Designing a minibinder for a Metallosphaera GINS subunit domain-containing protein

The target is a GINS subunit domain-containing protein from Metallosphaera, possibly one domain of it: MINVRYRALKRLMRTRKKKVEVLDDILSIDLGLEEVRLTKGNQQELPIWLIDILESEGYVTQSTVSREEISKYLYQEKQNLTVPASLVQIPWDFYNRTRNTLVKLSSSIDPRDIENVKRISYMVNEITRIRLRKIVQLASLNISDQNLINRMTPEENLVFQDLRRSLSILTGENDGNSTN

The starting binder: MKLSKIQKKIEEYNKELDNFLDDLLDEYDTKEEKIEALKEAKEVMFFVAGDDEELNEKIEKYFSTRKSVKKLLKDN

A model of the two together, with the target as the first chain:
Amino acid sequence: MINVRYRALKRLMRTRKKKVEVLDDILSIDLGLEEVRLTKGNQQELPIWLIDILESEGYVTQSTVSREEISKYLYQEKQNLTVPASLVQIPWDFYNRTRNTLVKLSSSIDPRDIENVKRISYMVNEITRIRLRKIVQLASLNISDQNLINRMTPEENLVFQDLRRSLSILTGENDGNSTN
Amino acid sequence: MKLSKIQKKIEEYNKELDNFLDDLLDEYDTKEEKIEALKEAKEVMFFVAGDDEELNEKIEKYFSTRKSVKKLLKDN
């Protein structure tokens, strides 16, 4: 049922709210069970699924992840490659934002944007590989330190919890860090 | 018109959300598999919602009001 869990995760993640800047007025948007008003110049909290729709029509703008920001995360992750407790805090929507950035750049005809797709893809893949190794190590150590777990994105945390549970069956651990 | 485009996309999203559980149940053959799939989906949705009380209530209503889910759980 792992496929079910990831489908449910993806469905619910889009209902989480984030702050966006409103670029143009809309007096009323009918969401079915509620209405939303957009007022130009405001920052408003809206669900991601609605943000994607509104941004495509120019009514809101949300922050993207710059190549410089991604490079900083990669640099930080590399400082202690083999120390799982060195997992870096990244935005909860990091993987969503990087995917959106790559999609936007990939539809450009500018050669500099095409080159940036390659560089960003490489850096995101490196970040993912390093973080996954640290997360697997934390799971095998049966770590329950909430400060470390909170550094994971929801996607990573779901994988971590599932993996930790599976591995703890083999080790017979109840809680905490008891393996080496 | 941009607003009518927005409303159409919102309606499409709501329809996809309404169909999610029905489509999930249709992928499995046995009652036991369907119940397990519902438990997995519900567990993850509450996990993502965390302490968001409003979202937790919406998730509970979503699962409790679906006709196909009621039929499945009622059938002994």

Every structure and effect described here is predicted by computer and scored at the interface, rather than measured.

What happens when the binder has aspartate in place of Glu40 and tyrosine in place of Phe47? Glu40 touches target Met1 and forms a salt bridge with Arg5, while Phe47 rests on target Asn157, Leu158 and Gln161. This step scores below the starting design, which remains the baseline. The shorter Asp40 loses Met1 and the salt bridge, and Tyr47 only grazes Asn157. Either loss could be responsible.

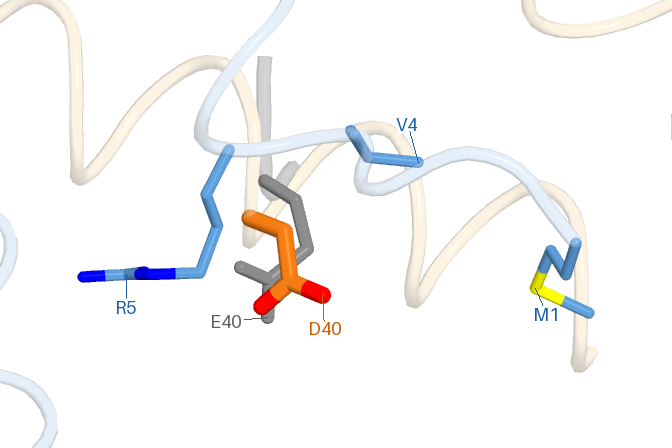
Aspartate (orange) in place of binder Glu40 (gray), with target Met1, Val4 and Arg5 in blue. The close-ups each come from a single predicted structure, whose polar contacts are dashed; a bond that most other predictions lack is treated as absent in the text.

What about methionine in place of binder Val48, which touches target Leu9 and Leu12? The mutation is predicted to strengthen binding and enters the baseline. Met48 keeps both leucines and also reaches target Pro154, so wider coverage of this nonpolar patch is the likely benefit.

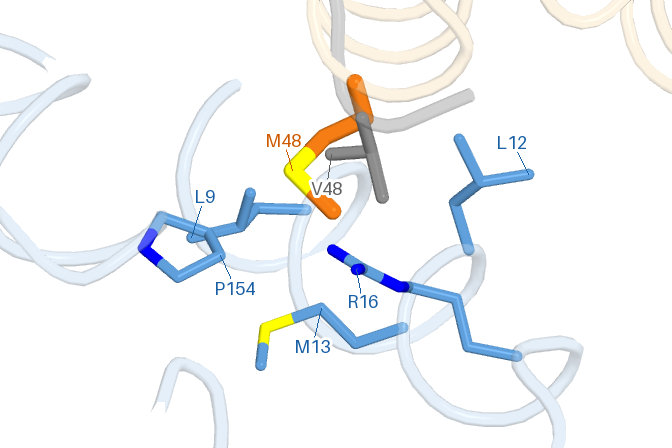
Methionine in place of binder Val48, with target Leu9, Leu12 and Pro154.

How does the binder fare with methionine in place of Tyr13, phenylalanine in place of Glu33 and isoleucine in place of Met45? Tyr13 lies against target Arg14 and Trp49, Glu33 grazes target Met1, and Met45 spans target Ala8, Arg11 and Leu12. The design scores far below the baseline. The first two positions keep their partners, but Ile45 retains only Ala8. Its shorter, branched side chain is a plausible cause, though it is not tested alone.

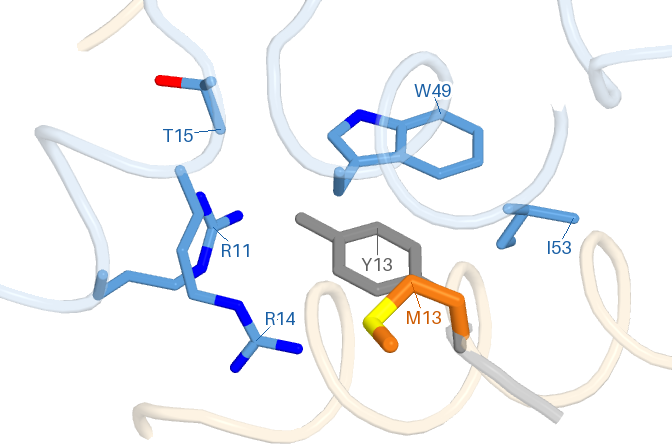
Methionine in place of binder Tyr13, with target Arg14 and Trp49.

What comes of valine in place of binder Ala37 and threonine in place of Met48? Ala37 touches target Met1, and Met48 covers target Leu9, Leu12 and Pro154. The step scores about level with the baseline and is not kept. Val37 adds target Val4, while Thr48 holds the same patch and makes a backbone hydrogen bond to target Arg16. Binder Lys9 loses its hydrogen bond to target Ser56, so gains and losses may cancel.

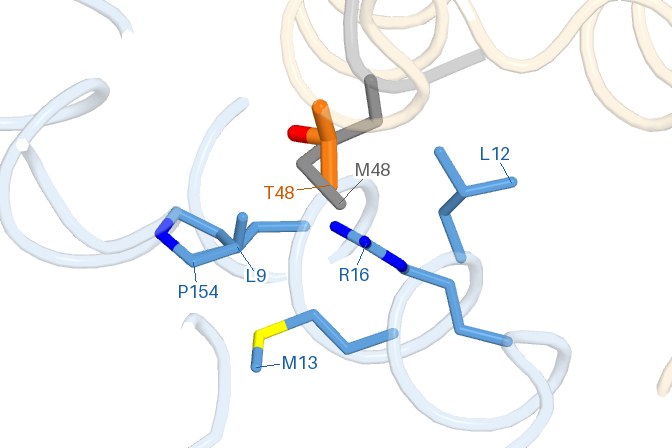
Threonine in place of binder Met48, with target Leu9, Leu12, Arg16 and Pro154.

What if the binder has histidine in place of Phe20 and glutamine in place of Glu43? Phe20 leans on target Arg7, and Glu43 forms a salt bridge with target Arg5. The result is far inferior by the score. The binder cannot be placed reliably, so there are no new contacts to interpret. A more polar ring and a missing negative charge could each contribute.

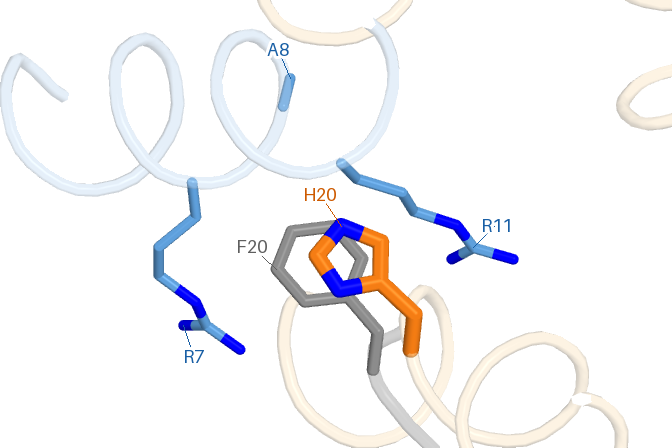
Histidine in place of binder Phe20, with target Arg7, Ala8 and Arg11.

How about asparagine in place of binder Ile6, methionine in place of Gln7 and tyrosine in place of Val44? Ile6 touches target Leu54, Glu57 and Tyr59, Gln7 hydrogen-bonds to the backbone of target Asp30, and Val44 sits among target Arg5, Ala8, Leu9 and Leu158. This step scores far below the baseline, and its bound arrangement is uncertain. Tyrosine may crowd valine's site, while the other mutations remove a hydrophobic side chain and a hydrogen-bonding amide.

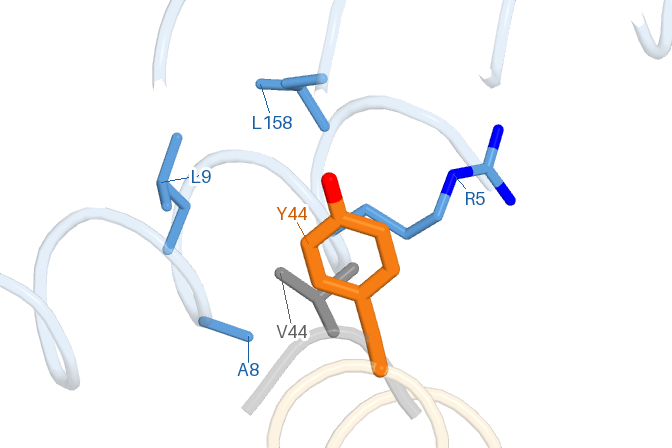
Tyrosine in place of binder Val44, with target Arg5, Ala8, Leu9 and Leu158.

At two of those same sites, what do leucine in place of binder Ile6 and threonine in place of Val44 do? Predicted binding is about unchanged, and the baseline stays. Leu6 keeps target Leu54 and Tyr59, and Thr44 keeps target Arg5 and Ala8. Both lose other contacts, but similarity in size to the old residues probably makes them tolerable.

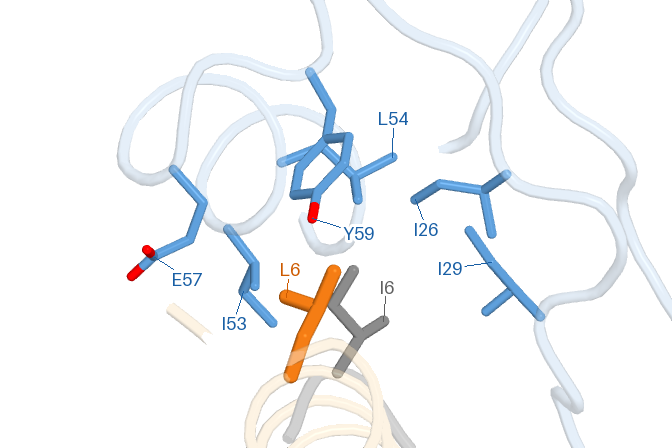
Leucine in place of binder Ile6, with target Leu54, Glu57 and Tyr59.

What follows from histidine in place of both binder Leu3 and Lys5, with arginine in place of Glu40? Leu3 brushes target Ile26 and Ser28, while Lys5 and Glu40 form salt bridges with target Glu57 and Arg5, respectively. Binding is predicted to weaken greatly. His3 touches Ile26 and His5 hydrogen-bonds to Glu57, but both salt bridges are gone. Arg40 also brings positive charge near target Arg5 and Arg165, so repulsion probably contributes.

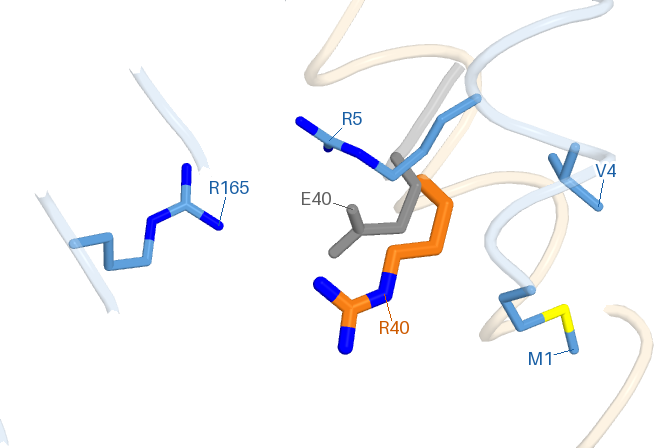
Arginine in place of binder Glu40, with target Met1, Arg5 and Arg165.

What is the effect of histidine in place of binder Lys2 and arginine in place of Lys9? Lys2 touches target Tyr59, and Lys9 engages target Ile53, Ser56 and Glu57. The design is inferior to the baseline by the score. Both new residues keep the same interactions, so the contacts do not explain the drop.

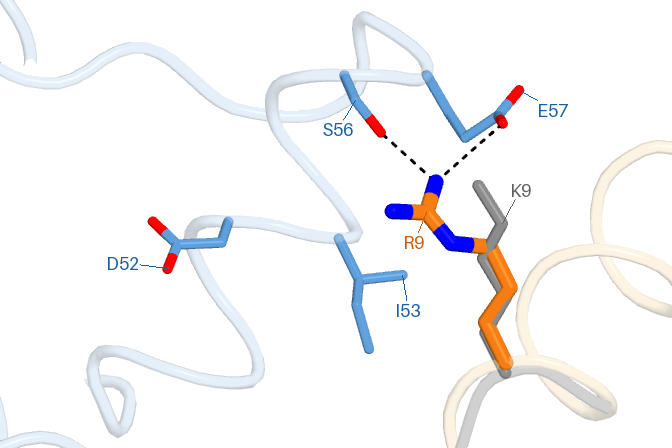
Arginine in place of binder Lys9, with target Ile53, Ser56 and Glu57.

How does the binder respond to leucine in place of Ile10 and tryptophan in place of Tyr28? Ile10, on the first helix, meets target Leu31, Trp49 and Leu50, while Tyr28, in a loop, meets target Met1 and Val4. The step scores far below the baseline. Trp28 keeps its partners, but Leu10 loses Leu50, and binder Gln7 lets go of target Asp30. Altered branching at position 10 may unsettle the helix's fit, though the larger ring could also matter.

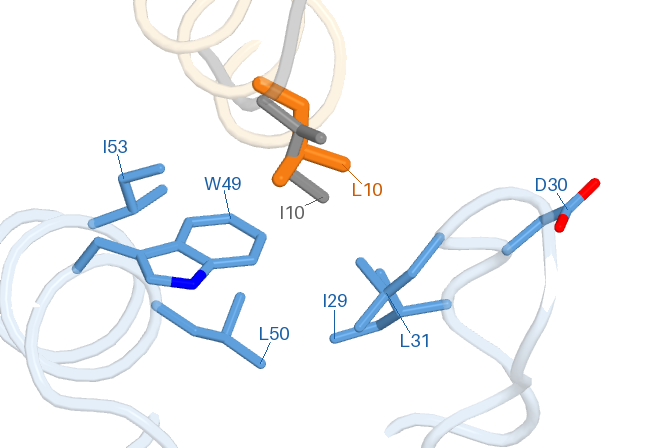
Leucine in place of binder Ile10, with target Asp30, Leu31, Trp49 and Leu50.

What about leucine in place of binder Glu43, a salt-bridge partner of target Arg5? This mutation alone is predicted to weaken binding greatly. Leu43 finds no lasting partner, and binder Met45 loses target Arg11. Leucine cannot offset arginine's charge, which suggests that an acid matters on this part of the binder's second helix.

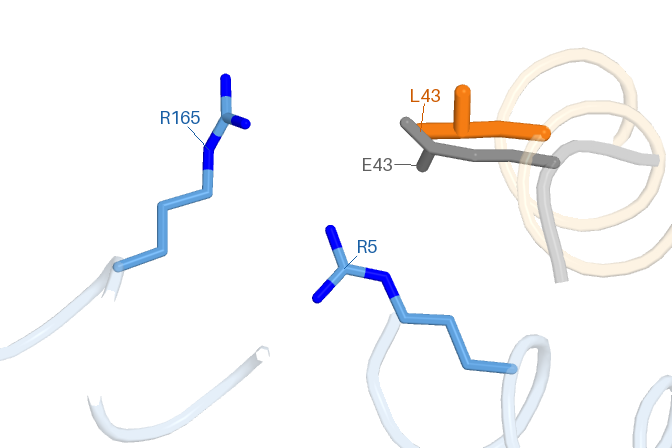
Leucine in place of binder Glu43, with target Arg5 and Arg165.

What happens with glutamate in place of binder Tyr13 and glutamine in place of Asn14? Tyr13 touches target Arg14 and Trp49, while Asn14 has no consistent partner in the baseline. The pair is superior by the score and is carried forward. Glu13 forms a salt bridge with target Arg14 and touches Trp49 and Ile53. Gln14 hydrogen-bonds to the backbone of target Leu31 and lies against it and Trp49. The charge pair, the longer amide or both may account for the gain.

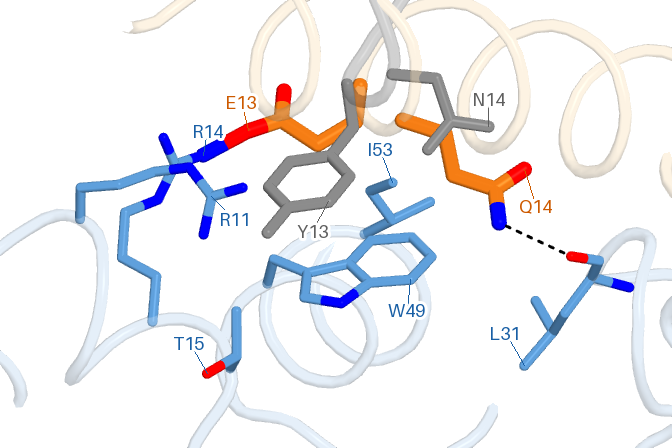
Glutamate in place of binder Tyr13 and glutamine in place of Asn14, with target Arg14, Leu31 and Trp49.

What if the binder takes threonine in place of Val44, leucine in place of Phe47 and glycine in place of Met48? Here Val44 touches target Arg5, Ala8, Leu9 and Leu158, Phe47 meets target Asn157 and Gln161, and Met48 covers target Leu9 and Pro154. The design scores above the baseline and replaces it. Thr44 keeps all but Leu158, Leu47 covers Pro154, Asn157 and Leu158, and the Gly48 backbone hydrogen-bonds to target Arg16. Binder Leu55 also reaches Arg16, although binder Lys58 nears the like-charged target Lys17. Smaller side chains may let the helix settle closer, with Leu47 taking over part of methionine's role.

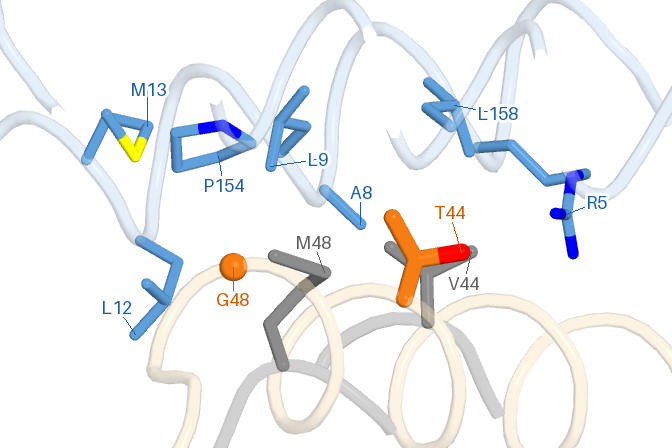
Threonine in place of binder Val44 and glycine in place of Met48, with target Arg5, Ala8, Leu9 and Pro154.

What does tyrosine in place of binder Glu13 do, given that glutamate pairs with target Arg14 and touches Trp49? The reversal scores about the same, and Glu13 stays. Tyr13 hydrogen-bonds to Arg14 and rests on it and on target Trp49 and Ile53. Either residue seems to serve, hinting that binder Gln14 mattered more in the earlier pair.

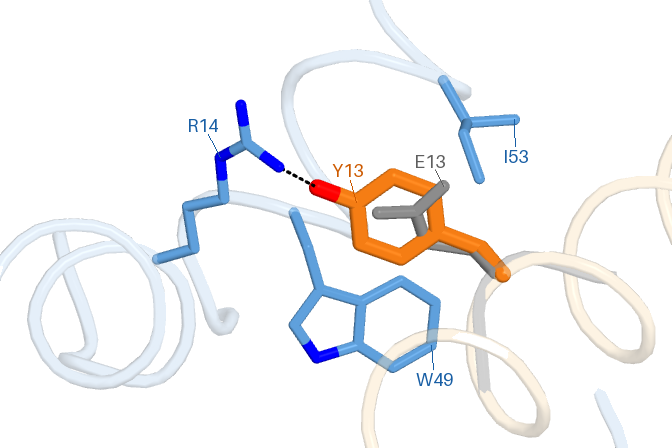
Tyrosine in place of binder Glu13, with target Arg14, Trp49 and Ile53.

How about asparagine in place of binder Asp18, a first-helix residue with no lasting target contact? Predicted binding is essentially unchanged, and the baseline stands. Asn18 finds no partner either, which probably explains why the charge matters little.

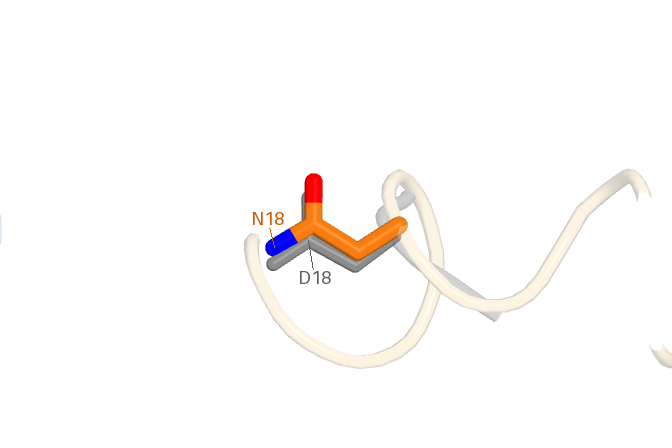
Asparagine in place of binder Asp18, with no target residue near enough to draw.

What comes of asparagine in place of binder Lys2, which now touches target Glu57 and Tyr59 and hydrogen-bonds to the Glu57 backbone? The step scores about level with the baseline and is not kept. Asn2 only skims Glu57, suggesting that these contacts at the helix tip contribute little.

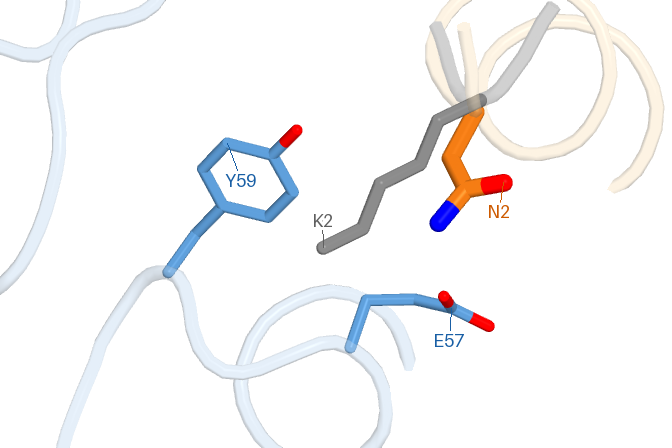
Asparagine in place of binder Lys2, with target Glu57 and Tyr59.

How does the binder fare with glutamine in place of Lys2, isoleucine in place of Leu17 and leucine in place of Gly48? Lys2 meets target Glu57 and Tyr59, Leu17 meets target Arg11 and Trp49, and Gly48 hydrogen-bonds to target Arg16. The design scores below the baseline. Gln2 loses its partners, while Ile17 adds target Arg14. Leu48 touches target Leu9, Leu12, Pro154 and Asn157, but both it and binder Leu55 lose Arg16. Bulk beside Leu47 may hold the helix away, though the mutations are not tested separately.

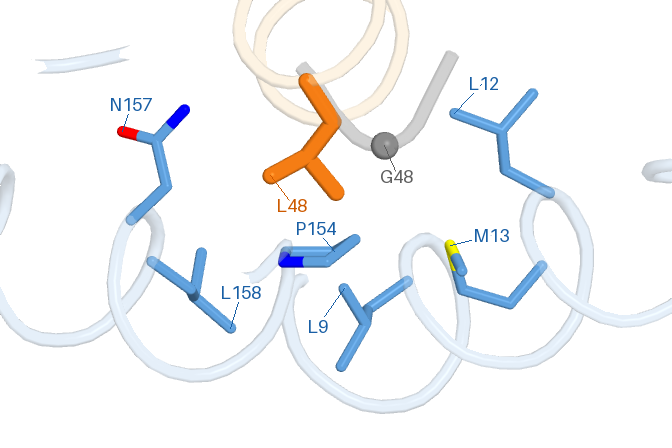
Leucine in place of binder Gly48, with target Leu9, Leu12, Pro154 and Asn157.

Which design is best overall? It carries Glu13, Gln14, Thr44, Leu47 and Gly48, scores far above the start and has a confidently predicted interface.

Its sequence: MKLSKIQKKIEEEQKELDNFLDDLLDEYDTKEEKIEALKEAKETMFLGAGDDEELNEKIEKYFSTRKSVKKLLKDN

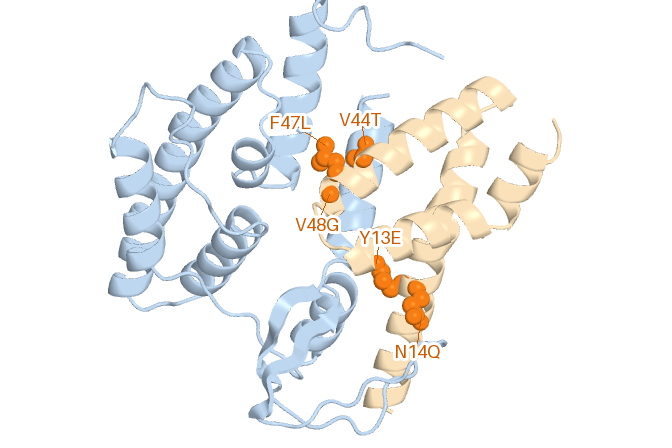
The final complex, with the target pale blue, the binder pale orange and the side chains that differ from the start as orange spheres.

What does this target want from a binder? On the binder's first helix, the predictions favor hydrophobic residues at 6, 10, 17 and 20, facing target Tyr59, Leu50, Trp49, Arg11 and Arg7. Around them, glutamines at 7 and 14 hydrogen-bond to the target backbone at Asp30 and Leu31, and lysines at 5 and 9 pair with target Glu57. Position 13 accepts glutamate or tyrosine against target Arg14.

On the second helix, they favor glutamates at 40 and 43 near target Arg5, although Glu43 shows no steady contact in the final model. They also favor methionine at 45 across target Ala8, Arg11 and Leu12, a compact valine or threonine at 44, and Leu47 together with Gly48, covering target Pro154 and Leu158 while the backbone meets Arg16.

The clearest predicted penalty is for leucine in place of binder Glu43. Combined mutations also argue, less directly, against positive charge at binder position 40, a large ring at 44, polar residues at 6 or 20, and altered branching at 10 or 45.